Nanobody mutations against histidinol dehydrogenase

The starting design is a nanobody that sits against a helical surface of its target, histidinol dehydrogenase from Alphaproteobacteria. Every structure and binding outcome described here is computed, not measured.

Target sequence: MFQLTSFEEIAGVTHGIEVLNPSLVARIRRAADQLNRHEIAAHLADAIIEAADAAHVRSFEEAQFGEASADAVVDCEYHDELAAAWSLVAAEHQLVSPDLLFGLDGLVH

Starting nanobody: DVQLQESGGGLVQAGGSLRLSCAASGSVSGIIIIGWWRQAPGKEREFVARITGRGRTKLADSVKGRFTISIDSAENTLALQMNRLKPEDTAVYYCFAFSDDYYWGQGTQVTVSS

This is the structural model for those sequences.
Amino acid sequence: MFQLTSFEEIAGVTHGIEVLNPSLVARIRRAADQLNRHEIAAHLADAIIEAADAAHVRSFEEAQFGEASADAVVDCEYHDELAAAWSLVAAEHQLVSPDLLFGLDGLVH
Amino acid sequence: DVQLQESGGGLVQAGGSLRLSCAASGSVSGIIIIGWWRQAPGKEREFVARITGRGRTKLADSVKGRFTISIDSAENTLALQMNRLKPEDTAVYYCFAFSDDYYWGQGTQVTVSS
């Protein structure tokens, strides 16, 4: 079974949605119009995993070298933006409802 | 603005191998993700494998260790090497690309007989 991240993580990822690149959001909305809910969820999960991996690489470089390389920073920003945009669109398709993440009656059910 | 053409499908006995190809043309420089979905009769489309524009690969758990995804950038061709095929792998395999929009190929049938 495909498991999305926690509601707090989804909400945190979407925090800066109003500043997202409108062109990117439009592209992802068009993609979602051609996809079913499971396919959208798969893309969201992939985007979140890639963002987490990029963040891990950035943190590793900061720990080892005192700062992250420009490539690691750009990679992080790129994947964070993709994850946020897919999160917005997934929410529009009701894929990340609190009931789905926390049970039928909401939290910790 | 991206065109995708699959090839390489067919009938194969269980345990056999096939190599699918997807030729990409048009505005290929903007591709964020390119890969494969499959759809068996009466089922939803199922993710198989993808490569990102930054070169990261991912395969579905059901095909890990049996399938390999690669790109020939000189020919703009995506390939899926499918080994140790099982009857459960029988499906129409669709190449997809997400760039300025989401693009699908026409599909190529893979049939694995027991």
């Amino acid at each position: 079974m495909f498991q999305l991240t926690s509601f707090e993580e989804i909400a945190g990822v979407t925090h800066g949605i109003e500043v997202l690149n409108p062109s990117l959001v439009a592209r992802i909305r068009r993609a979602a119009d051609q996809l079913n809910r499971h396919e959208i969820a798969a893309h969201l999960a992939d985007a979140i995993i890639e963002a987490a991996d990029a963040a891990h690489v950035r943190s590793f470089e900061e720990a080892q070298f005192g700062e992250a390389s420009a490539d690691a920073v750009v990679d992080c920003e790129y994947h964070d933006e993709l994850a946020a945009a897919w999160s917005l669109v997934a929410a529009e398709h009701q894929l990340v409802s609190p009931d789905l993440l926390f049970g039928l009656d909401g939290l910790v059910h | 603005d991206v065109q995708l053409q699959e090839s390489g499908g067919g009938l194969v006995q269980a345990g056999g191998s096939l190599r699918l190809s997807c030729a990409a043309s048009g505005s290929v420089s903007g591709i964020i993700i390119i890969g494969w979905w499959r759809q068996a009769p009466g089922k939803e489309r199922e993710f198989v494998a993808r490569i990102t524009g930054r070169g990261r690969t991912k395969l579905a758990d059901s095909v890990k260790g049996r399938f390999t995804i690669s790109i020939d950038s000189a020919e703009n061709t995506l390939a899926l090497q499918m080994n140790r095929l099982k009857p459960e792998d029988t499906a129409v395999y669709y190449c997809f690309a997400f760039s300025d929009d989401y693009y699908w190929g026409q599909g190529t049938q893979v049939t694995v007989s027991s």

Residues are numbered sequentially along each chain, not by an antibody scheme. In the binder's CDR2, Arg50, Arg54, Arg56 and Lys58 form salt bridges with an acidic patch made of target Asp46, Glu50, Asp53, Asp71 and Asp75. CDR3 lies along the target from Arg27 to Leu35 and reaches His43, with support from CDR1 and the framework. All mutations are in the binder, and each mutant is made from and compared with the template, the best design so far.

1. Good or bad for binding: Tyr102Phe? Bad, by prediction. Binder Tyr102 rests against target Ala31, Leu35 and His43 and hydrogen bonds to His43. Phenylalanine keeps the ring but lacks the hydroxyl, so that bond may matter, although the mutant has no reliable pose to confirm it.

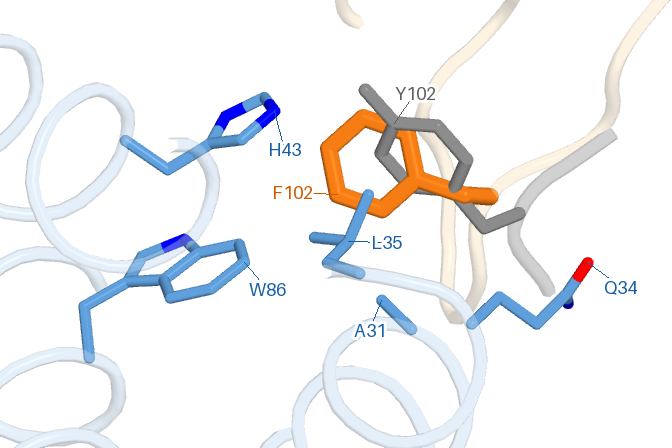
Tyr102Phe overlaid on the template's pose, with the old side chain gray, the new one orange, and target Ala31, Gln34, Leu35, His43 and Trp86 blue. Here and below, any dashes link polar atoms that lie close in one sampled model; the discussion ignores those that don't recur across predictions.

2. Suppose someone swaps in Asp101Tyr. Is that an upgrade for binding? No, a predicted downgrade. Binder Asp101 forms a salt bridge with target Arg30 and a hydrogen bond with Gln34. The mutant cannot be placed with confidence; perhaps a bulky ring fits poorly beside these polar residues.

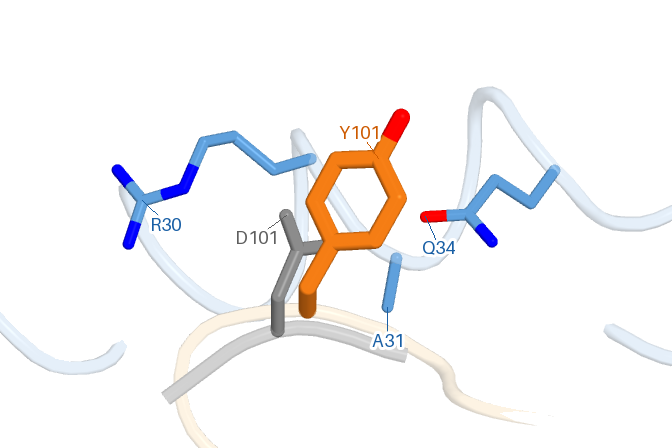
Asp101Tyr beside target Arg30, Ala31 and Gln34.

3. Arg56His: keep or toss? Toss; predicted binding worsens. Binder Arg56 pairs with target Glu50, Asp53 and Asp75. Histidine is shorter and mostly uncharged, so it probably cannot replace those salt bridges, though its own contacts are uncertain.

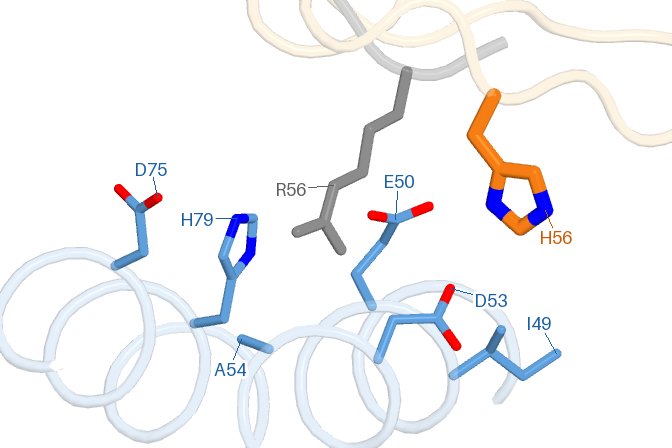
Arg56His near target Glu50, Asp53, Asp75 and His79.

4. Before Arg50Phe, Lys58Tyr and Asp100Met go on the order sheet together, do they hurt binding? Yes, binding is predicted to suffer. Binder Arg50 pairs with target Asp46 and Glu50, binder Lys58 with Asp46, and the backbone of binder Asp100 bonds to target Arg30. No dependable pose emerges. Losing positive charge at the acidic patch is a plausible cause, but no single mutation can be blamed.

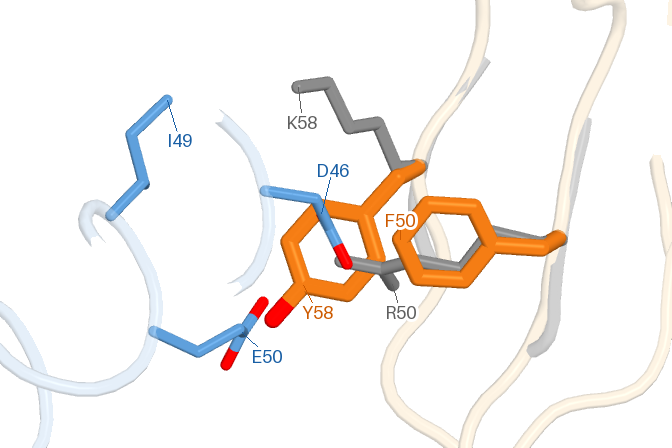
Arg50Phe and Lys58Tyr overlaid on the template's pose, near target Asp46, Ile49 and Glu50.

5. In what direction, if any, does Phe98Gly move binding? Downward, as modelled. Binder Phe98 lies against target Arg27, Ile28 and Ala31. Glycine has no side chain and presumably gives up that nonpolar packing, though how this mutant sits is unclear.

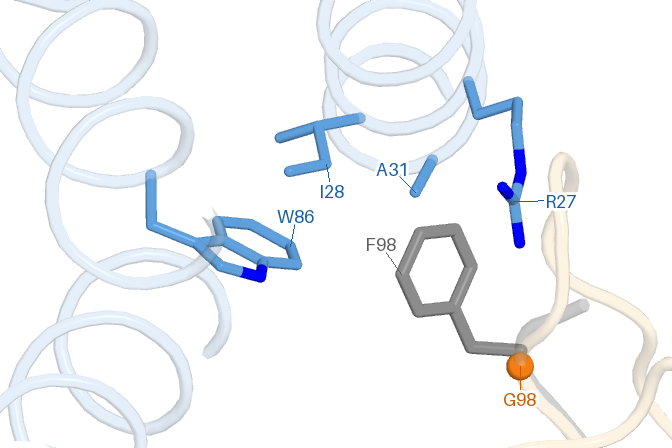
Phe98Gly overlaid on the template's pose, near target Arg27, Ile28, Ala31 and Trp86.

6. Is combining Ile33Leu, Arg56Tyr and Asp100Glu worth it? Probably not; binding is predicted to fall. In the template, Ile33 touches target His43, Arg56 engages the acidic patch, and Asp100 bonds through its backbone to target Arg30. The mutant has no trustworthy placement. Arg56Tyr is the least conservative change and echoes the charge loss of Arg56His, but its effect is not isolated.

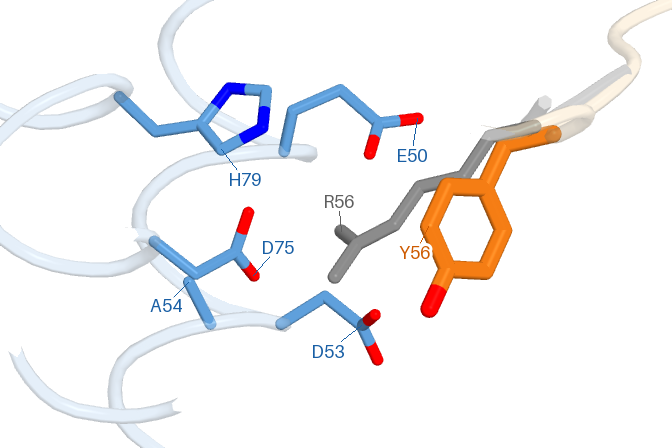
Arg56Tyr overlaid on the template's pose, near target Glu50, Asp53, Asp75 and His79.

7. Good or bad for binding: Phe98Ile? Good, by prediction, and this mutant becomes the template. Where phenylalanine meets target Arg27, Ile28 and Ala31, isoleucine meets target Trp86. Binder Gly30 and Arg45 gain backbone hydrogen bonds to target Arg27 and His38 respectively, and binder Thr52 reaches target His79, while some framework packing against target Leu35 and Glu39 is lost. A smaller, still hydrophobic side chain may let the nanobody settle more favorably.

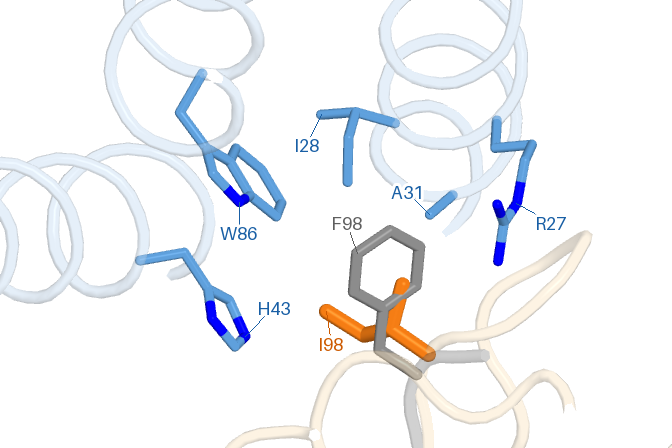
Phe98Ile among target Arg27, Ile28, Ala31, His43 and Trp86.

8. Suppose Val28Ile goes in. Is that an upgrade? No, a computed downgrade. Neither side chain keeps a lasting contact with the target. Binder Ile98 gains packing against target Ala31, but binder Gly30 and Ser99 lose backbone bonds to target Arg27, and binder Asp101 loses packing against target Arg30. The effect seems indirect, perhaps through the shape of CDR1.

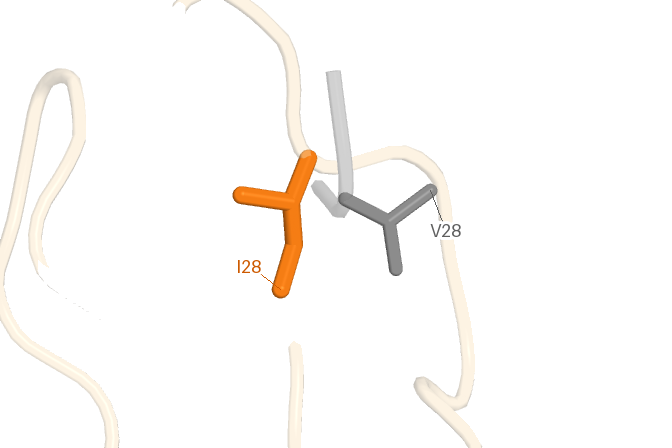
Val28Ile, with no target residue close enough to draw.

9. Lys58Arg: keep or toss? Keep; predicted binding improves greatly, and Arg58 joins the template. Lysine pairs only with target Asp46, whereas arginine also reaches Glu50 and Asp53 and leans on Ile49. Its broad guanidinium group probably spans the clustered carboxylates better. Binder Arg50 also gains packing against target Asp46, while binder Arg54 loses packing against target Asp75.

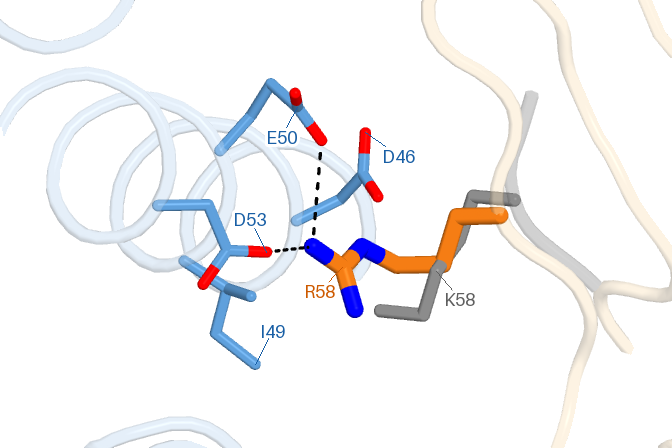
Lys58Arg beside target Asp46, Ile49, Glu50 and Asp53.

10. Before Val28Ile, Ile33Thr and Asp101Thr are ordered as a set, do they hurt binding? No, they are predicted to help, and all three enter the template. Binder Ile28 still has no lasting contact. Binder Thr33 only grazes target Leu82, against which isoleucine packs, and binder Thr101 trades the salt bridge to target Arg30 for faint contact with Arg30, Ala31 and Gln34. The gain may arise elsewhere: binder Ile32 now meets target Leu24 and Ile28, and binder Trp37 meets target Ala42. Credit belongs to the set, especially since Val28Ile alone fares worse on an earlier template.

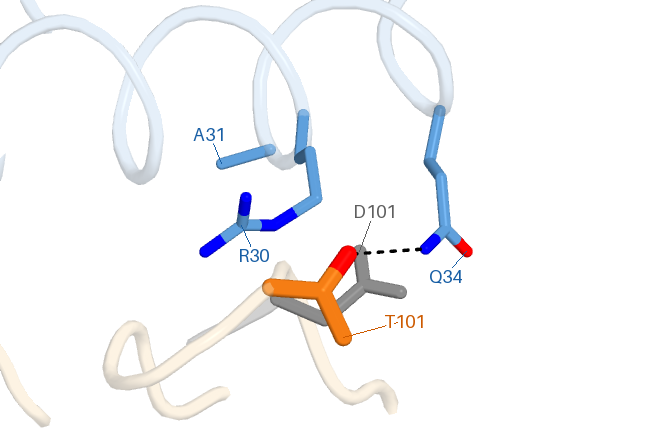
Asp101Thr beside target Arg30, Ala31 and Gln34.

11. In what direction, if any, do Arg58Lys, Ile98Phe and Thr101Asp together move binding? Steeply downward, as modelled. All three restore starting residues. Binder Lys58 merely brushes target Asp46 and Ile49, binder Phe98 leaves target Trp86 for Arg27, Ile28 and Ala31, and binder Asp101 hydrogen bonds to target Gln34. Binder Arg56 gains a salt bridge to target Asp53, but binder Ile32 loses target Leu24, Ile28 and Tyr78. The decline fits the earlier single mutations at 58 and 98, though it cannot be apportioned.

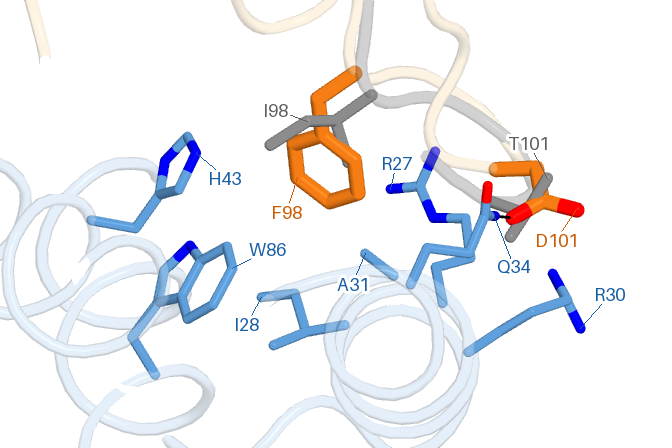
Ile98Phe and Thr101Asp near target Arg27, Ile28, Arg30, Ala31, Gln34 and Trp86.

12. Is Arg50Asn worth making? Probably not; weaker binding is expected. Asparagine hydrogen bonds to target Asp46 but cannot make arginine's salt bridges to Asp46 and Glu50. Binder Arg54 also loses some contact with target Asp71 and Asp75. A neutral polar group appears to be a poor substitute for positive charge here.

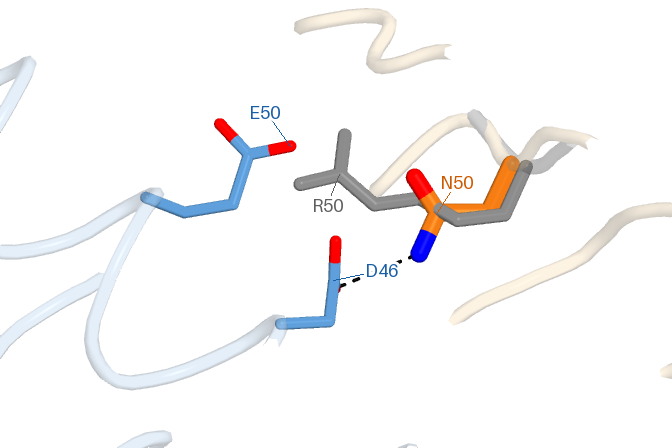
Arg50Asn beside target Asp46 and Glu50.

13. Good or bad for binding: Ile32Phe, Arg54Tyr and Tyr102Trp together? Very bad, by prediction. Binder Ile32 nestles among target Leu24, Arg27, Ile28 and Leu82, binder Arg54 pairs with target Asp71 and Asp75, and binder Tyr102 bonds to target His43. Crowding, lost charge and the missing hydroxyl could each contribute; the mutations come together and yield no reliable pose, so the cause stays open.

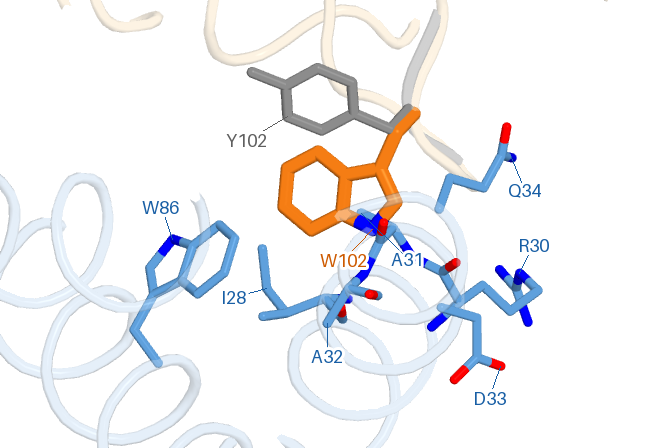
Tyr102Trp overlaid on the template's pose, near target Ile28, Arg30, Ala31, Gln34 and Trp86.

14. Suppose someone swaps in Arg58Met, Phe96Gly and Thr101Asn. Is that an upgrade? No, a large predicted downgrade. Methionine cannot keep the salt bridges of binder Arg58, and glycine removes the ring that meets target His43. Those losses seem likelier causes than replacing the lightly engaged binder Thr101, but they are not separated, and the mutant's placement is uncertain.

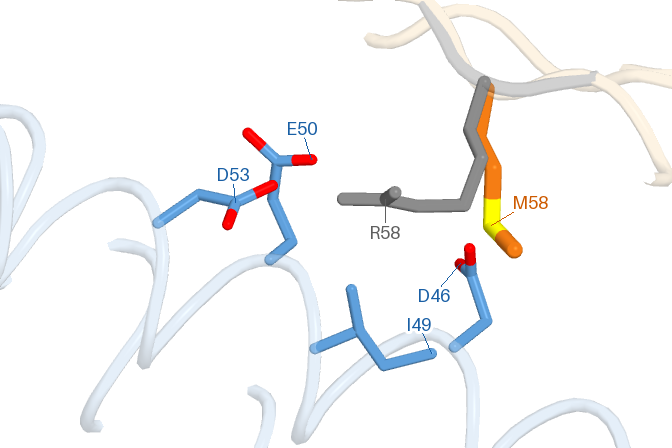
Arg58Met overlaid on the template's pose, near target Asp46, Ile49, Glu50 and Asp53.

15. Gly53Leu: keep or toss? Toss; modelled binding worsens. The backbone of binder Gly53 hydrogen bonds to target Tyr78, while leucine finds no stable partner. Binder Thr101 gains contact with target Arg30, but binder Ile32 loses target Leu24, Arg27 and Ile28. The loop may need glycine's small size or backbone freedom.

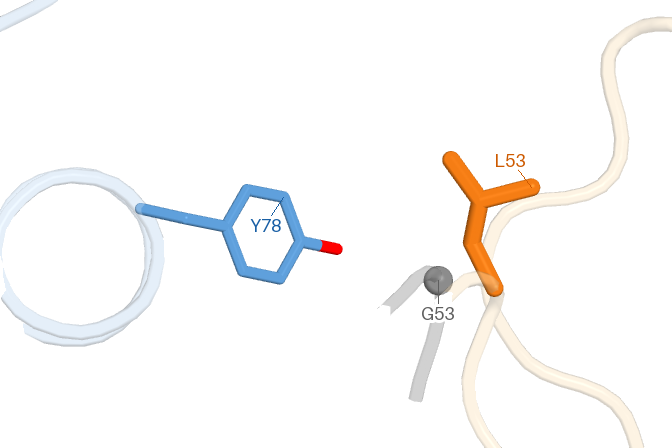
Gly53Leu beside target Tyr78.

16. Before Phe96Asn goes on the order sheet, does it hurt binding? Yes, predicted binding suffers badly. Binder Phe96 rests on target His43, whereas asparagine holds no persistent contact. Despite some new packing elsewhere, binder Ile32 and Gly53 lose hydrogen bonds to target Tyr78, as does binder Thr52 to target His79. The ring may help seat the wider interface.

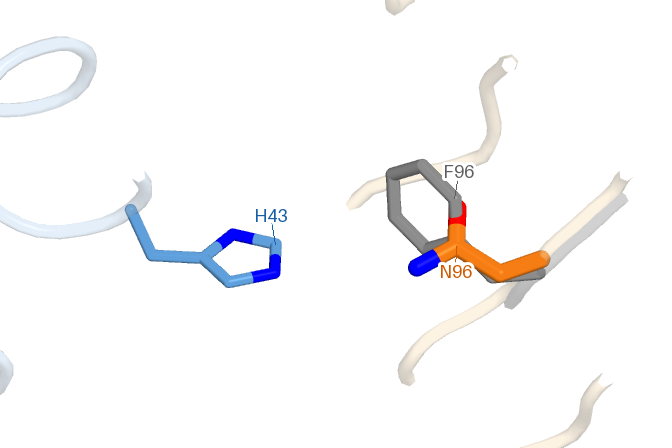
Phe96Asn beside target His43.

17. In what direction, if any, does Tyr102Phe move binding on the current template? Sharply downward, as computed. Phenylalanine still lies against target Ala31, Gln34 and Leu35 and adds a backbone bond to Gln34, but both the packing and the hydrogen bond with His43 disappear. Binder Thr52 and Arg54 also lose hydrogen bonds to target His79 and Asp71 respectively. The hydroxyl probably anchors the ring at target His43.

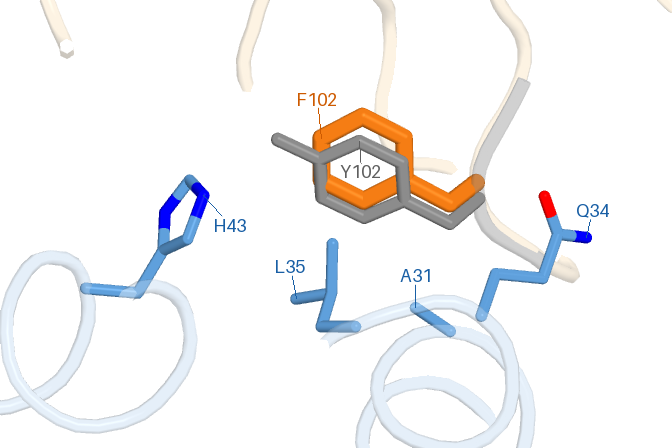
Tyr102Phe beside target Ala31, Gln34, Leu35 and His43.

The best design overall is mutant 10, which carries Val28Ile, Ile33Thr, Lys58Arg, Phe98Ile and Asp101Thr. It is predicted to bind far better than the start, with a confidently modelled interface.

Final nanobody: DVQLQESGGGLVQAGGSLRLSCAASGSISGIITIGWWRQAPGKEREFVARITGRGRTRLADSVKGRFTISIDSAENTLALQMNRLKPEDTAVYYCFAISDTYYWGQGTQVTVSS

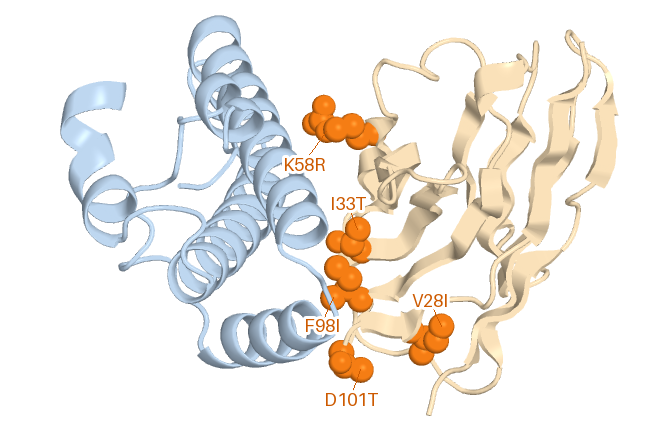
The final complex, with the target pale blue, the binder pale orange, and side chains that differ from the start as orange spheres.

Against this target's acidic patch, the predictions favor arginine at binder positions 50, 54, 56 and 58. Arginine clearly beats lysine at 58, while the case for 54 rests on its contacts and a combined mutant. Around target His43, they favor a phenylalanine ring at binder 96 and a hydroxyl-bearing tyrosine at 102. They also favor isoleucine at binder 98 against target Trp86, glycine at binder 53 beside target Tyr78 and, less directly, isoleucine at binder 32 among target Leu24, Ile28 and Leu82. Threonines at binder 33 and 101 are supported only together with isoleucine at 28. The changes to avoid, by these predictions, are neutralizing the CDR2 arginines, stripping hydrophobic side chains from 96 or 98, removing the hydroxyl at 102, and adding bulk at 53 or 101.